# Tuning a minibinder against a Sphingomonas thioredoxin-like protein

Target, a thioredoxin-like domain-containing protein from an unclassified Sphingomonas (possibly one domain of it): MPDPFAGTLHRLDKGRVARSAVADDVRQVALYYGASWCGPCRAFVPELIAAYPRLRAMGTEVIFVSDDRSCAAALDYARASRMPWLLLPCDAHRRRALRALGGTALPGLVVVDRDGRQRATSWRADDDSAPRGTLRWLLDRPPGSGRPAAGAGT

Starting binder, 94 residues: MEELEKEFPIDVEELKKVSPDFDAVKKFFKEFAKKNKNIDVEIDEDPDNPDWALFDMKKGKKILTIFAERLGPNSTSVEGVYISDKKSKKFKIN

In silico complex, binder last:
């Protein structure tokens, strides 16, 4: 899979949209699928926000992937929720690749490595998503280890 | 729209007139930034998607974000969101 995180990502900085990127120390990404119209998303987002400092310390970044058709609606939701993580911009071609990992039920949470390979998903079926289980799976994983990389021949 | 013109001195009628042409929309906001130096304007363009641009504008506590996307040779989507410490409003120019 091409690098699905190539190109510009956004982050909110005191309400303004700022350019950002997945940091070099990030080992995996949790893709949060949500939308401004989604009631259950409003209940889940505070739980994800509370977990975010631990996730980042463990080497996991979060990217919001919006199911809103309107860029304005997606941004308004991210601002109102005070999302602390990265936002996928409305760039259609990058969104299309990452949206293909999700189903139709919201909220959704998918864990991918830096190559975009799926490690976990909240979707048990297209219309049946359980993001709290995936969040628990993420939080139960050991933090990035200080173990030397294998590869004396590197 | 009248609230938008009141909070930011954007000539909405001129923007509507030029808005089918994506390059004209970009020019409109670049000229707006030069004319209104009391407004902090950031223009975000993606080299890998030349048909998309974002214009983020801040005046005090008021923030206006405009999204422009070329849909065809004479068709451009222009939408935005305004936010202040008291309210948020979404709108579409075309």
């Amino acid at each position: 899979m091409p690098d699905p995180f190539a190109g510009t990502l956004h982050r909110l900085d005191k309400g303004r949209v700022a350019r950002s990127a997945v940091a070099d120390d990030v080992r995996q990404v949790a893709l949060y699928y949500g939308a401004s119209w989604c009631g259950p998303c409003r209940a889940f987002v505070p739980e994800l926000i509370a977990a975010y400092p631990r996730l980042r310390a463990m080497g996991t970044e979060v990217i919001f992937v919006s199911d809103d058709r309107s860029c304005a609606a997606a941004l308004d939701y991210a601002r109102a929720s005070r999302m602390p993580w990265l936002l996928l911009p409305c760039d259609a071609h990058r969104r299309r690749a990452l949206r293909a990992l999700g189903g139709t039920a919201l909220p959704g949470l998918v864990v991918v490595d830096r190559d975009g390979r799926q490690r976990a998903t909240s979707w048990r079926a297209d219309d049946d998503s359980a993001p709290r289980g995936t969040l628990r799976w993420l939080l139960d994983r050991p933090p990035g280890s200080g173990r030397p990389a294998a590869g004396a021949g590197t | 729209m009248e609230e938008l013109e009141k909070e930011f001195p954007i000539d909405v009628e001129e923007l509507k007139k030029v808005s089918p042409d994506f390059d004209a929309v970009k020019k409109f906001f670049k000229e707006f930034a030069k004319k209104n130096k009391n407004i902090d304007v950031e223009i975000d363009e993606d080299p890998d998607n030349p048909d998309w641009a974002l214009f983020d504008m801040k005046k005090g506590k008021k923030i206006l974000t405009i999204f422009a996307e070329r849909l065809g040779p004479n068709s451009t989507s222009v939408e935005g969101v305004y936010i202040s410490d008291k309210k948020s409003k979404k709108f579409k120019i075309n």

The binder lays a five-stranded sheet against the target. On one side it meets the target strands bearing His10 and Arg16 to Arg19, and on the other the target's Ser70 and the helix from Cys71 to Arg79. The target loop around Cys90 lies nearby.

All structures and outcomes here are model predictions, plausible but untested by experiment. Each round is compared with the parent sequence, meaning the best design so far. Substitutions are always in the binder.

## The two flanks of the site

Round 1 combines Asp40Phe and Asp56Glu, and predicted affinity falls steeply. In the parent sequence, both aspartates form salt bridges and backbone hydrogen bonds with target Arg16, and Asp56 also pairs with target Arg79. The variant has no reliable docked structure. Losing one charge and lengthening the other side chain may disrupt this network, but the two effects can't be separated.

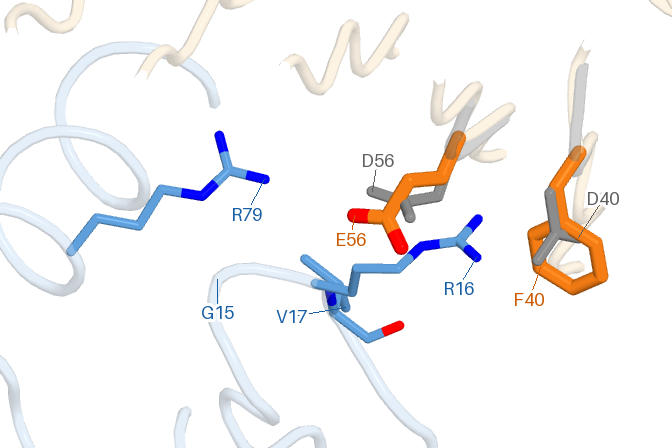
Asp40Phe and Asp56Glu laid onto the parent's pose near target Arg16, Val17 and Arg79, with old side chains gray, new ones orange and target residues blue. Here and below, any dashes link polar atoms that lie close in one sampled model; only those that persist from model to model count as bonds in the text.

Round 2, Glu42Arg on the first strand, is computed to be favorable. The glutamate only grazes target Arg16, whereas the arginine packs against it, and binder Trp52 gains contact with target Cys90. Like charges come close, but arginines can stack their flat ends, and neighboring aspartates may offset the repulsion. Arg42 joins the parent sequence.

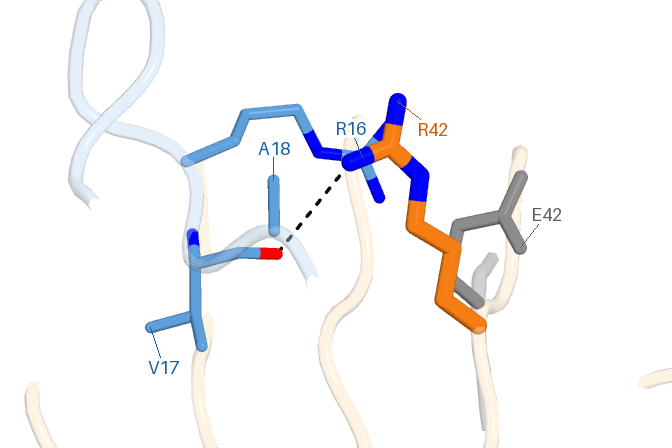
Glu42Arg beside target Arg16, Val17 and Ala18.

Round 3 pairs Arg42Lys with Lys90Asp and ranks far lower. The model cannot place this variant with confidence. Binder Lys90, on the fifth strand, normally lies over target Ala72 and Ala73 and forms a salt bridge with target Asp76. An aspartate there would face a like charge, though disturbing Arg42's packing could also contribute.

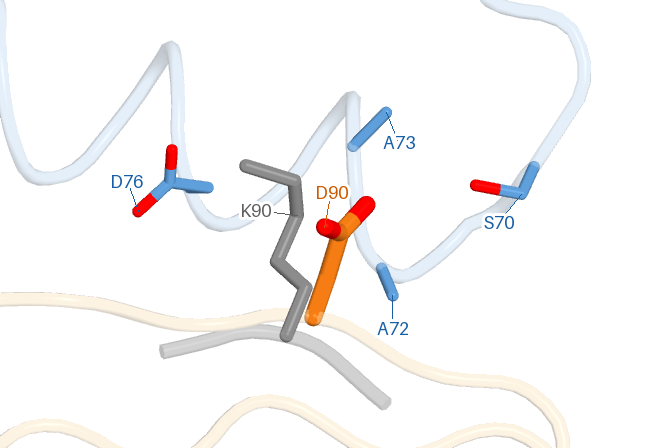
Lys90Asp with target Ser70, Ala72, Ala73 and Asp76.

With Lys58Asp, in round 4, the binder is less likely to bind, by the model. Both side chains on this second-strand position pack against target Arg16. The aspartate even adds a salt bridge, while binder Trp52 picks up target Asp91. The contacts don't explain the decline.

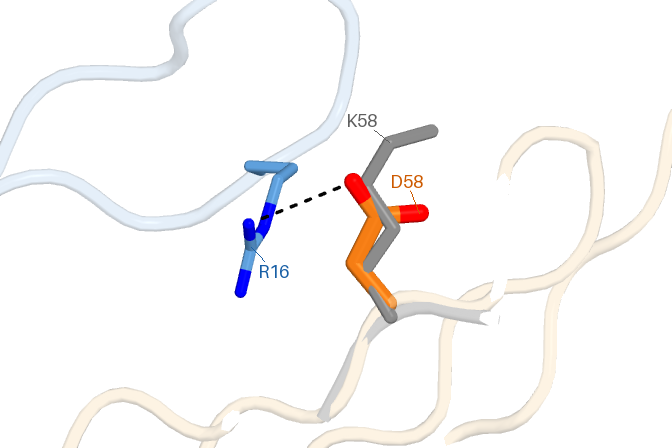
Lys58Asp next to target Arg16.

## The target helix and neighboring loops

Round 5 tries Glu79Leu, which is computed to be strongly unfavorable. Binder Glu79, on the fourth strand, hydrogen-bonds to target Ser70 and the backbone of Cys71. Leucine keeps only packing against Ser70, and binder Val81 loses target Leu75. Exposed backbone NH groups at the start of a helix welcome a carboxylate, which probably explains why a hydrocarbon is a poor replacement.

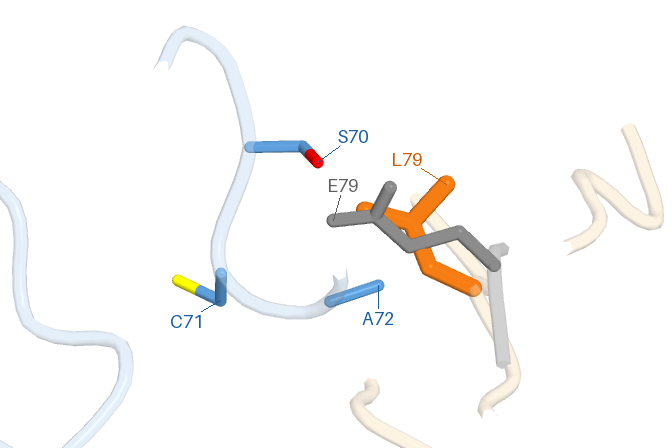
Glu79Leu at target Ser70, Cys71 and Ala72.

Lys90Arg, in round 6, ranks lower. Arginine retains the lysine's packing on target Ala72, Ala73 and Asp76, including the salt bridge, so the contacts offer no clear reason. Positive charge alone apparently isn't the whole requirement.

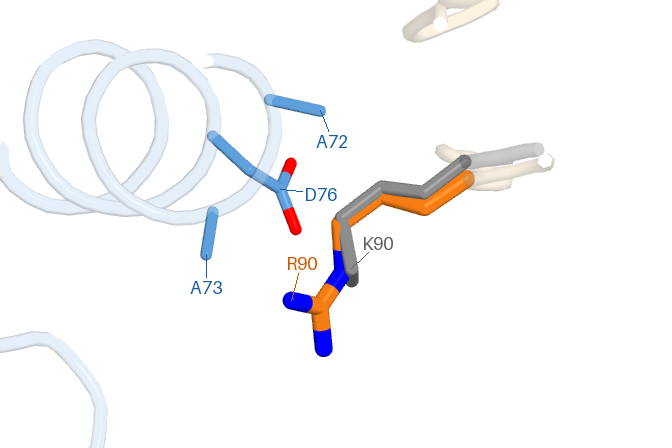
Lys90Arg over target Ala72, Ala73 and Asp76.

Round 7 makes Glu79Gln, and predicted affinity falls. Glutamine is about the size of glutamate, yet it loses the hydrogen bonds and merely brushes target Ser70, Cys71 and Ala72. Together with the leucine result, this suggests that the charged carboxylate is what holds the start of the helix.

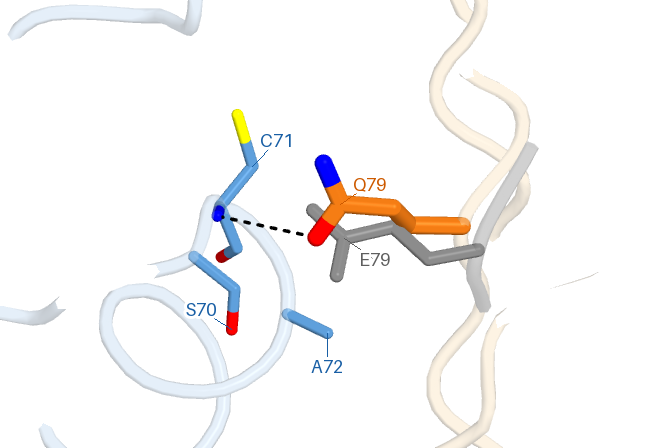
Glu79Gln near target Ser70, Cys71 and Ala72.

In round 8, Trp52Val is computed to be unfavorable. From the second strand, the tryptophan covers target His10, Pro89 and Cys90 and hydrogen-bonds to the Cys90 backbone. Valine retains only the packing on Cys90. It seems too small to span this patch, and its side chain cannot donate a hydrogen bond.

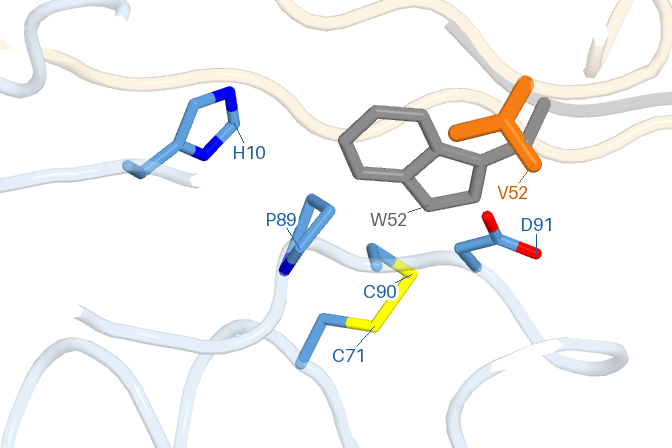
Trp52Val among target His10, Pro89, Cys90 and Asp91.

Gly80Ala, round 9, ranks below the parent sequence. Either residue hardly reaches target Ala72, but with alanine the adjacent binder Glu79 stops packing on target Cys71. The added methyl may shift the fourth strand enough to disturb its neighbor.

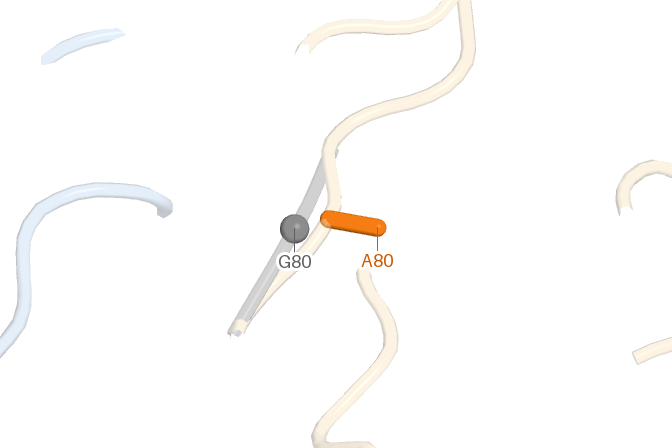
Gly80Ala, with no target residue close enough to be drawn.

## Across the binder's central strands

Round 10 introduces Asp56Tyr, and predicted affinity drops sharply. No trustworthy complex emerges. Asp56 holds target Arg16 through packing, a salt bridge and a backbone hydrogen bond. A bulky, neutral ring removes the charge pairing and may also crowd the site.

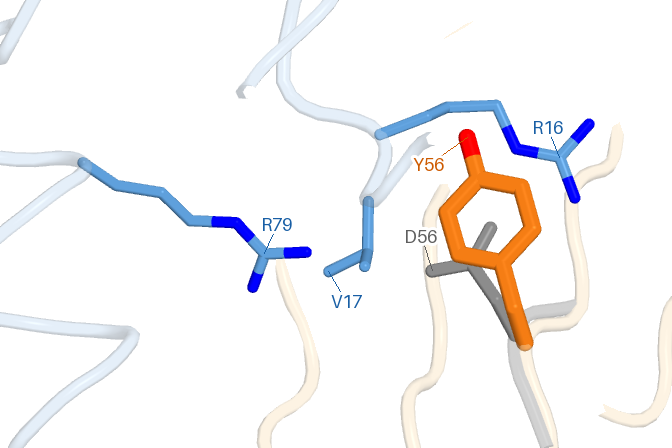
Asp56Tyr laid onto the parent's pose near target Arg16, Val17 and Arg79.

Lys58Asp plus Phe67Tyr, in round 11, is much less likely to bind, by the model. Its placement on the target is uncertain. Binder Phe67, on the third strand, rests on target Cys71, Ala72 and Leu75, a nonpolar patch where a hydroxyl may lack a partner. Lys58Asp alone costs less, which points to an added penalty from tyrosine, at least in this combination.

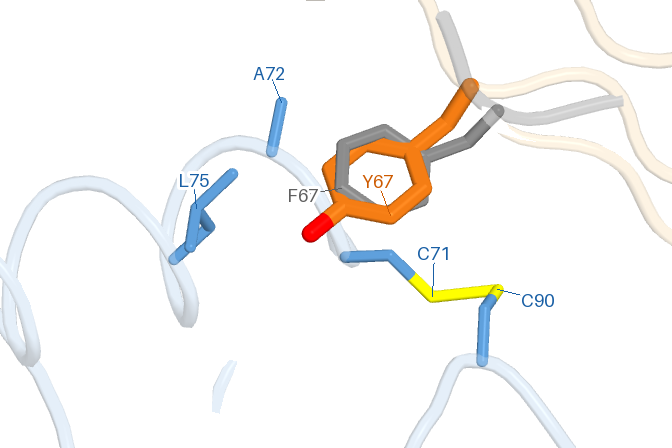
Phe67Tyr against target Cys71, Ala72, Leu75 and Cys90.

Round 12 joins Lys58Met and Glu79Arg and ranks much lower, again without a dependable binding mode. Arginine reverses the charge that faces target Ser70 and Cys71, so the decline fits the earlier results at binder position 79. Methionine replaces a lysine that packs on target Arg16, and its share is unknown.

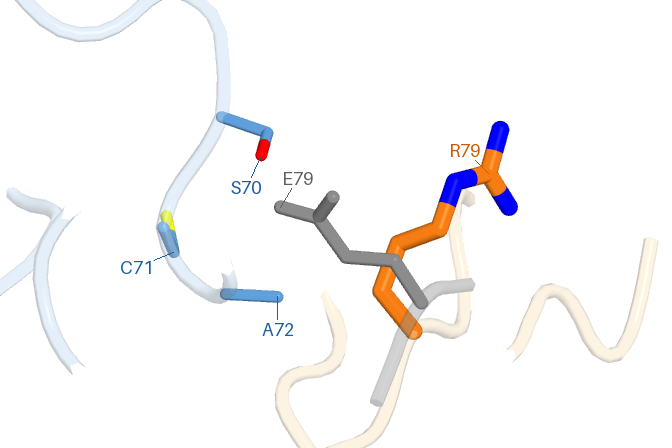
Glu79Arg near target Ser70, Cys71 and Ala72.

With Val81Leu in round 13, predicted affinity rises. In the parent sequence, this fourth-strand valine touches target Ala72 and Leu75. Leucine keeps both and also reaches target Asp76, so the longer nonpolar side chain probably fills the space against the helix better. Leu81 is carried forward alongside Arg42.

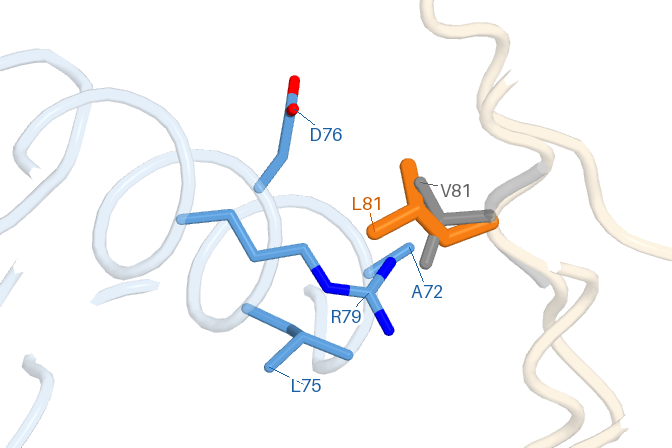
Val81Leu against target Ala72, Leu75, Asp76 and Arg79.

Round 14, Leu54Gln on the second strand, ranks about level with the parent sequence. Leucine packs on target Val17, while glutamine only skims target His10, Val17 and Cys90. Binder Arg42 gains a hydrogen bond to the Val17 backbone, and binder Ile63 loses target Gly15. These changes may roughly cancel, and Leu54 stays.

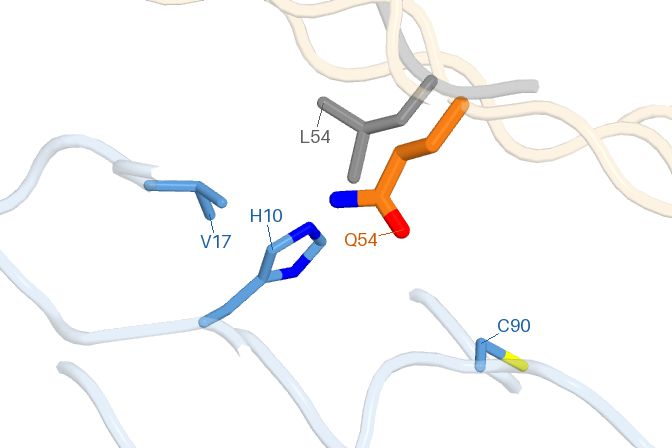
Leu54Gln near target His10, Val17 and Cys90.

## Around the target's arginines

Asp40Trp, in round 15, is computed to be highly unfavorable. Tryptophan still packs on target Arg16 but gives up the aspartate's salt bridge and backbone hydrogen bond. Binder Arg42 and Asp56 also lose contacts with Arg16, binder Asp44 loses its hydrogen bond to target His10, and binder Lys58 now sits near Arg16's like charge. A new bond from Arg42 to the target Val17 backbone doesn't compensate. Asp40 appears to organize this whole edge.

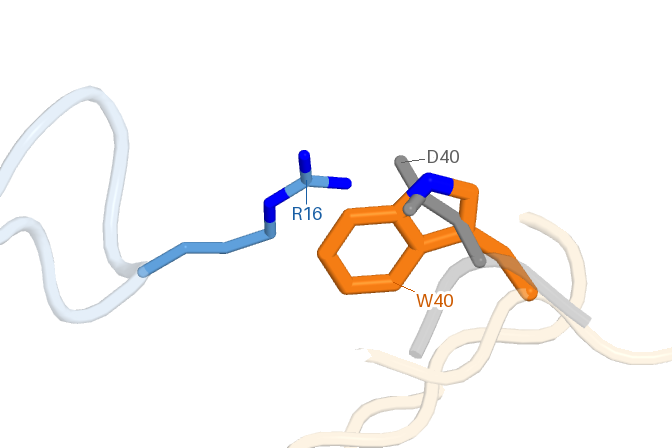
Asp40Trp beside target Arg16.

Round 16 combines Glu3Val and Ile83Lys, and the pair ranks higher. Position 3, in the binder's first helix, has no lasting target contact either way. Lys83, on the fourth strand, packs on target Arg79 as isoleucine does, and binder Phe67 gains target Cys90. The contacts don't clearly explain the gain, and neither substitution can be credited alone. Both enter the parent sequence.

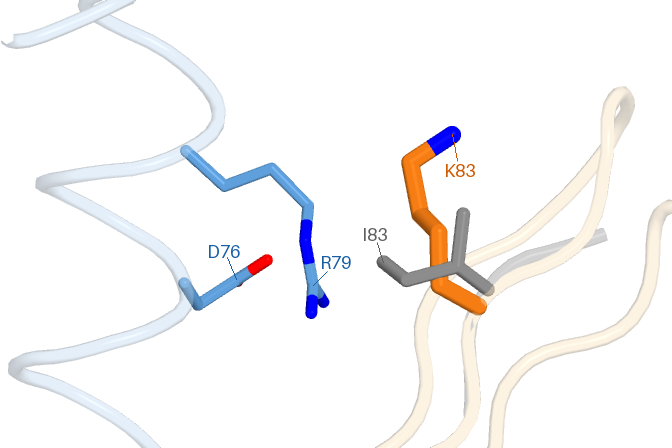
Ile83Lys near target Asp76 and Arg79.

In round 17, Asp56Ile with Glu79Tyr makes binding far less likely, by the model. The variant settles into no convincing pose. It removes two carboxylates, one paired with target Arg16 and one bonded to target Ser70 and the backbone of Cys71 and Ala72. Both positions are sensitive on their own, so either change could be responsible.

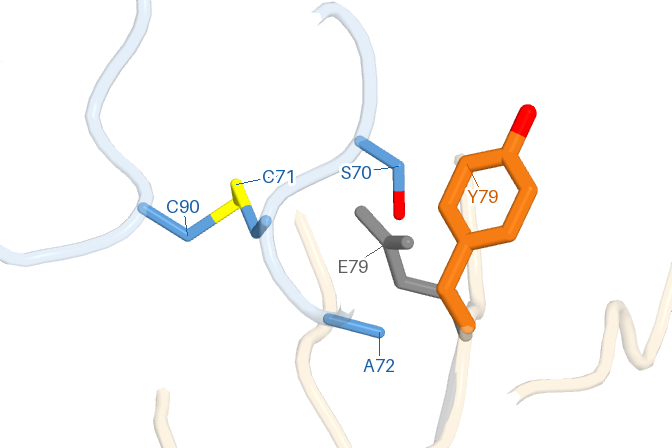
Glu79Tyr laid onto the parent's pose near target Ser70, Cys71, Ala72 and Cys90.

Round 18 brings Arg42Gln and Lys58Asn, and predicted affinity falls. Asn58 still packs on target Arg16, but Gln42 makes only glancing contact with target Arg16, Val17 and Ala18. Lost arginine packing would agree with round 2, although the asparagine may contribute too.

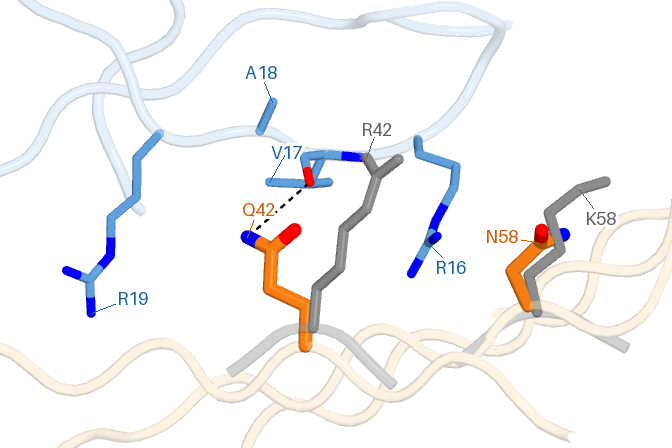
Arg42Gln and Lys58Asn along target Arg16 to Arg19.

## What the target wants from a binder

The best design is the one from round 16, carrying Glu3Val, Glu42Arg, Val81Leu and Ile83Lys. It ranks far above the starting binder, and its interface is predicted with confidence.

Final sequence: MEVLEKEFPIDVEELKKVSPDFDAVKKFFKEFAKKNKNIDVRIDEDPDNPDWALFDMKKGKKILTIFAERLGPNSTSVEGLYKSDKKSKKFKIN

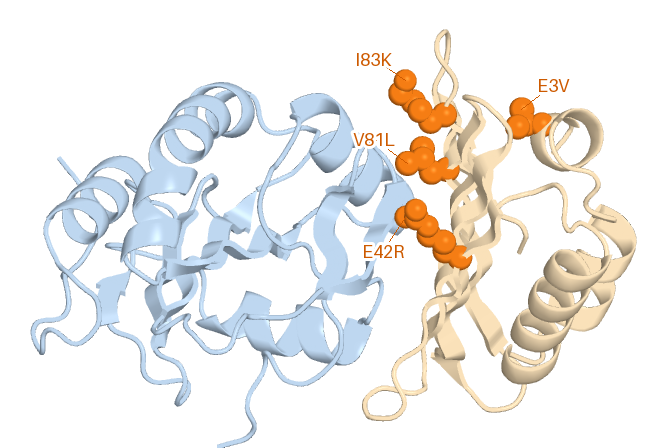
The final complex, with the target pale blue, the binder pale orange and side chains that differ from the start as orange spheres.

The predictions favor two acidic anchors on the binder: Asp40 and Asp56 around target Arg16, and Glu79 at the start of the target helix. Bulky neutral residues at these positions bring large computed losses, and even glutamine falls short at position 79.

Around those anchors, the model prefers binder Trp52 spanning target His10 and the Cys90 loop, with Phe67 and Leu81 providing nonpolar cover for the helix. It favors lysine at position 90, opposite target Asp76, and glycine over alanine at position 80. Position 54 tolerates glutamine, while Val3 and Lys83 are supported only as a pair.

Avoid choosing residues by charge alone. Next to target Arg16, the predictions favor binder Arg42 and Lys58 over the acidic alternatives tried, even when the alternative adds a salt bridge.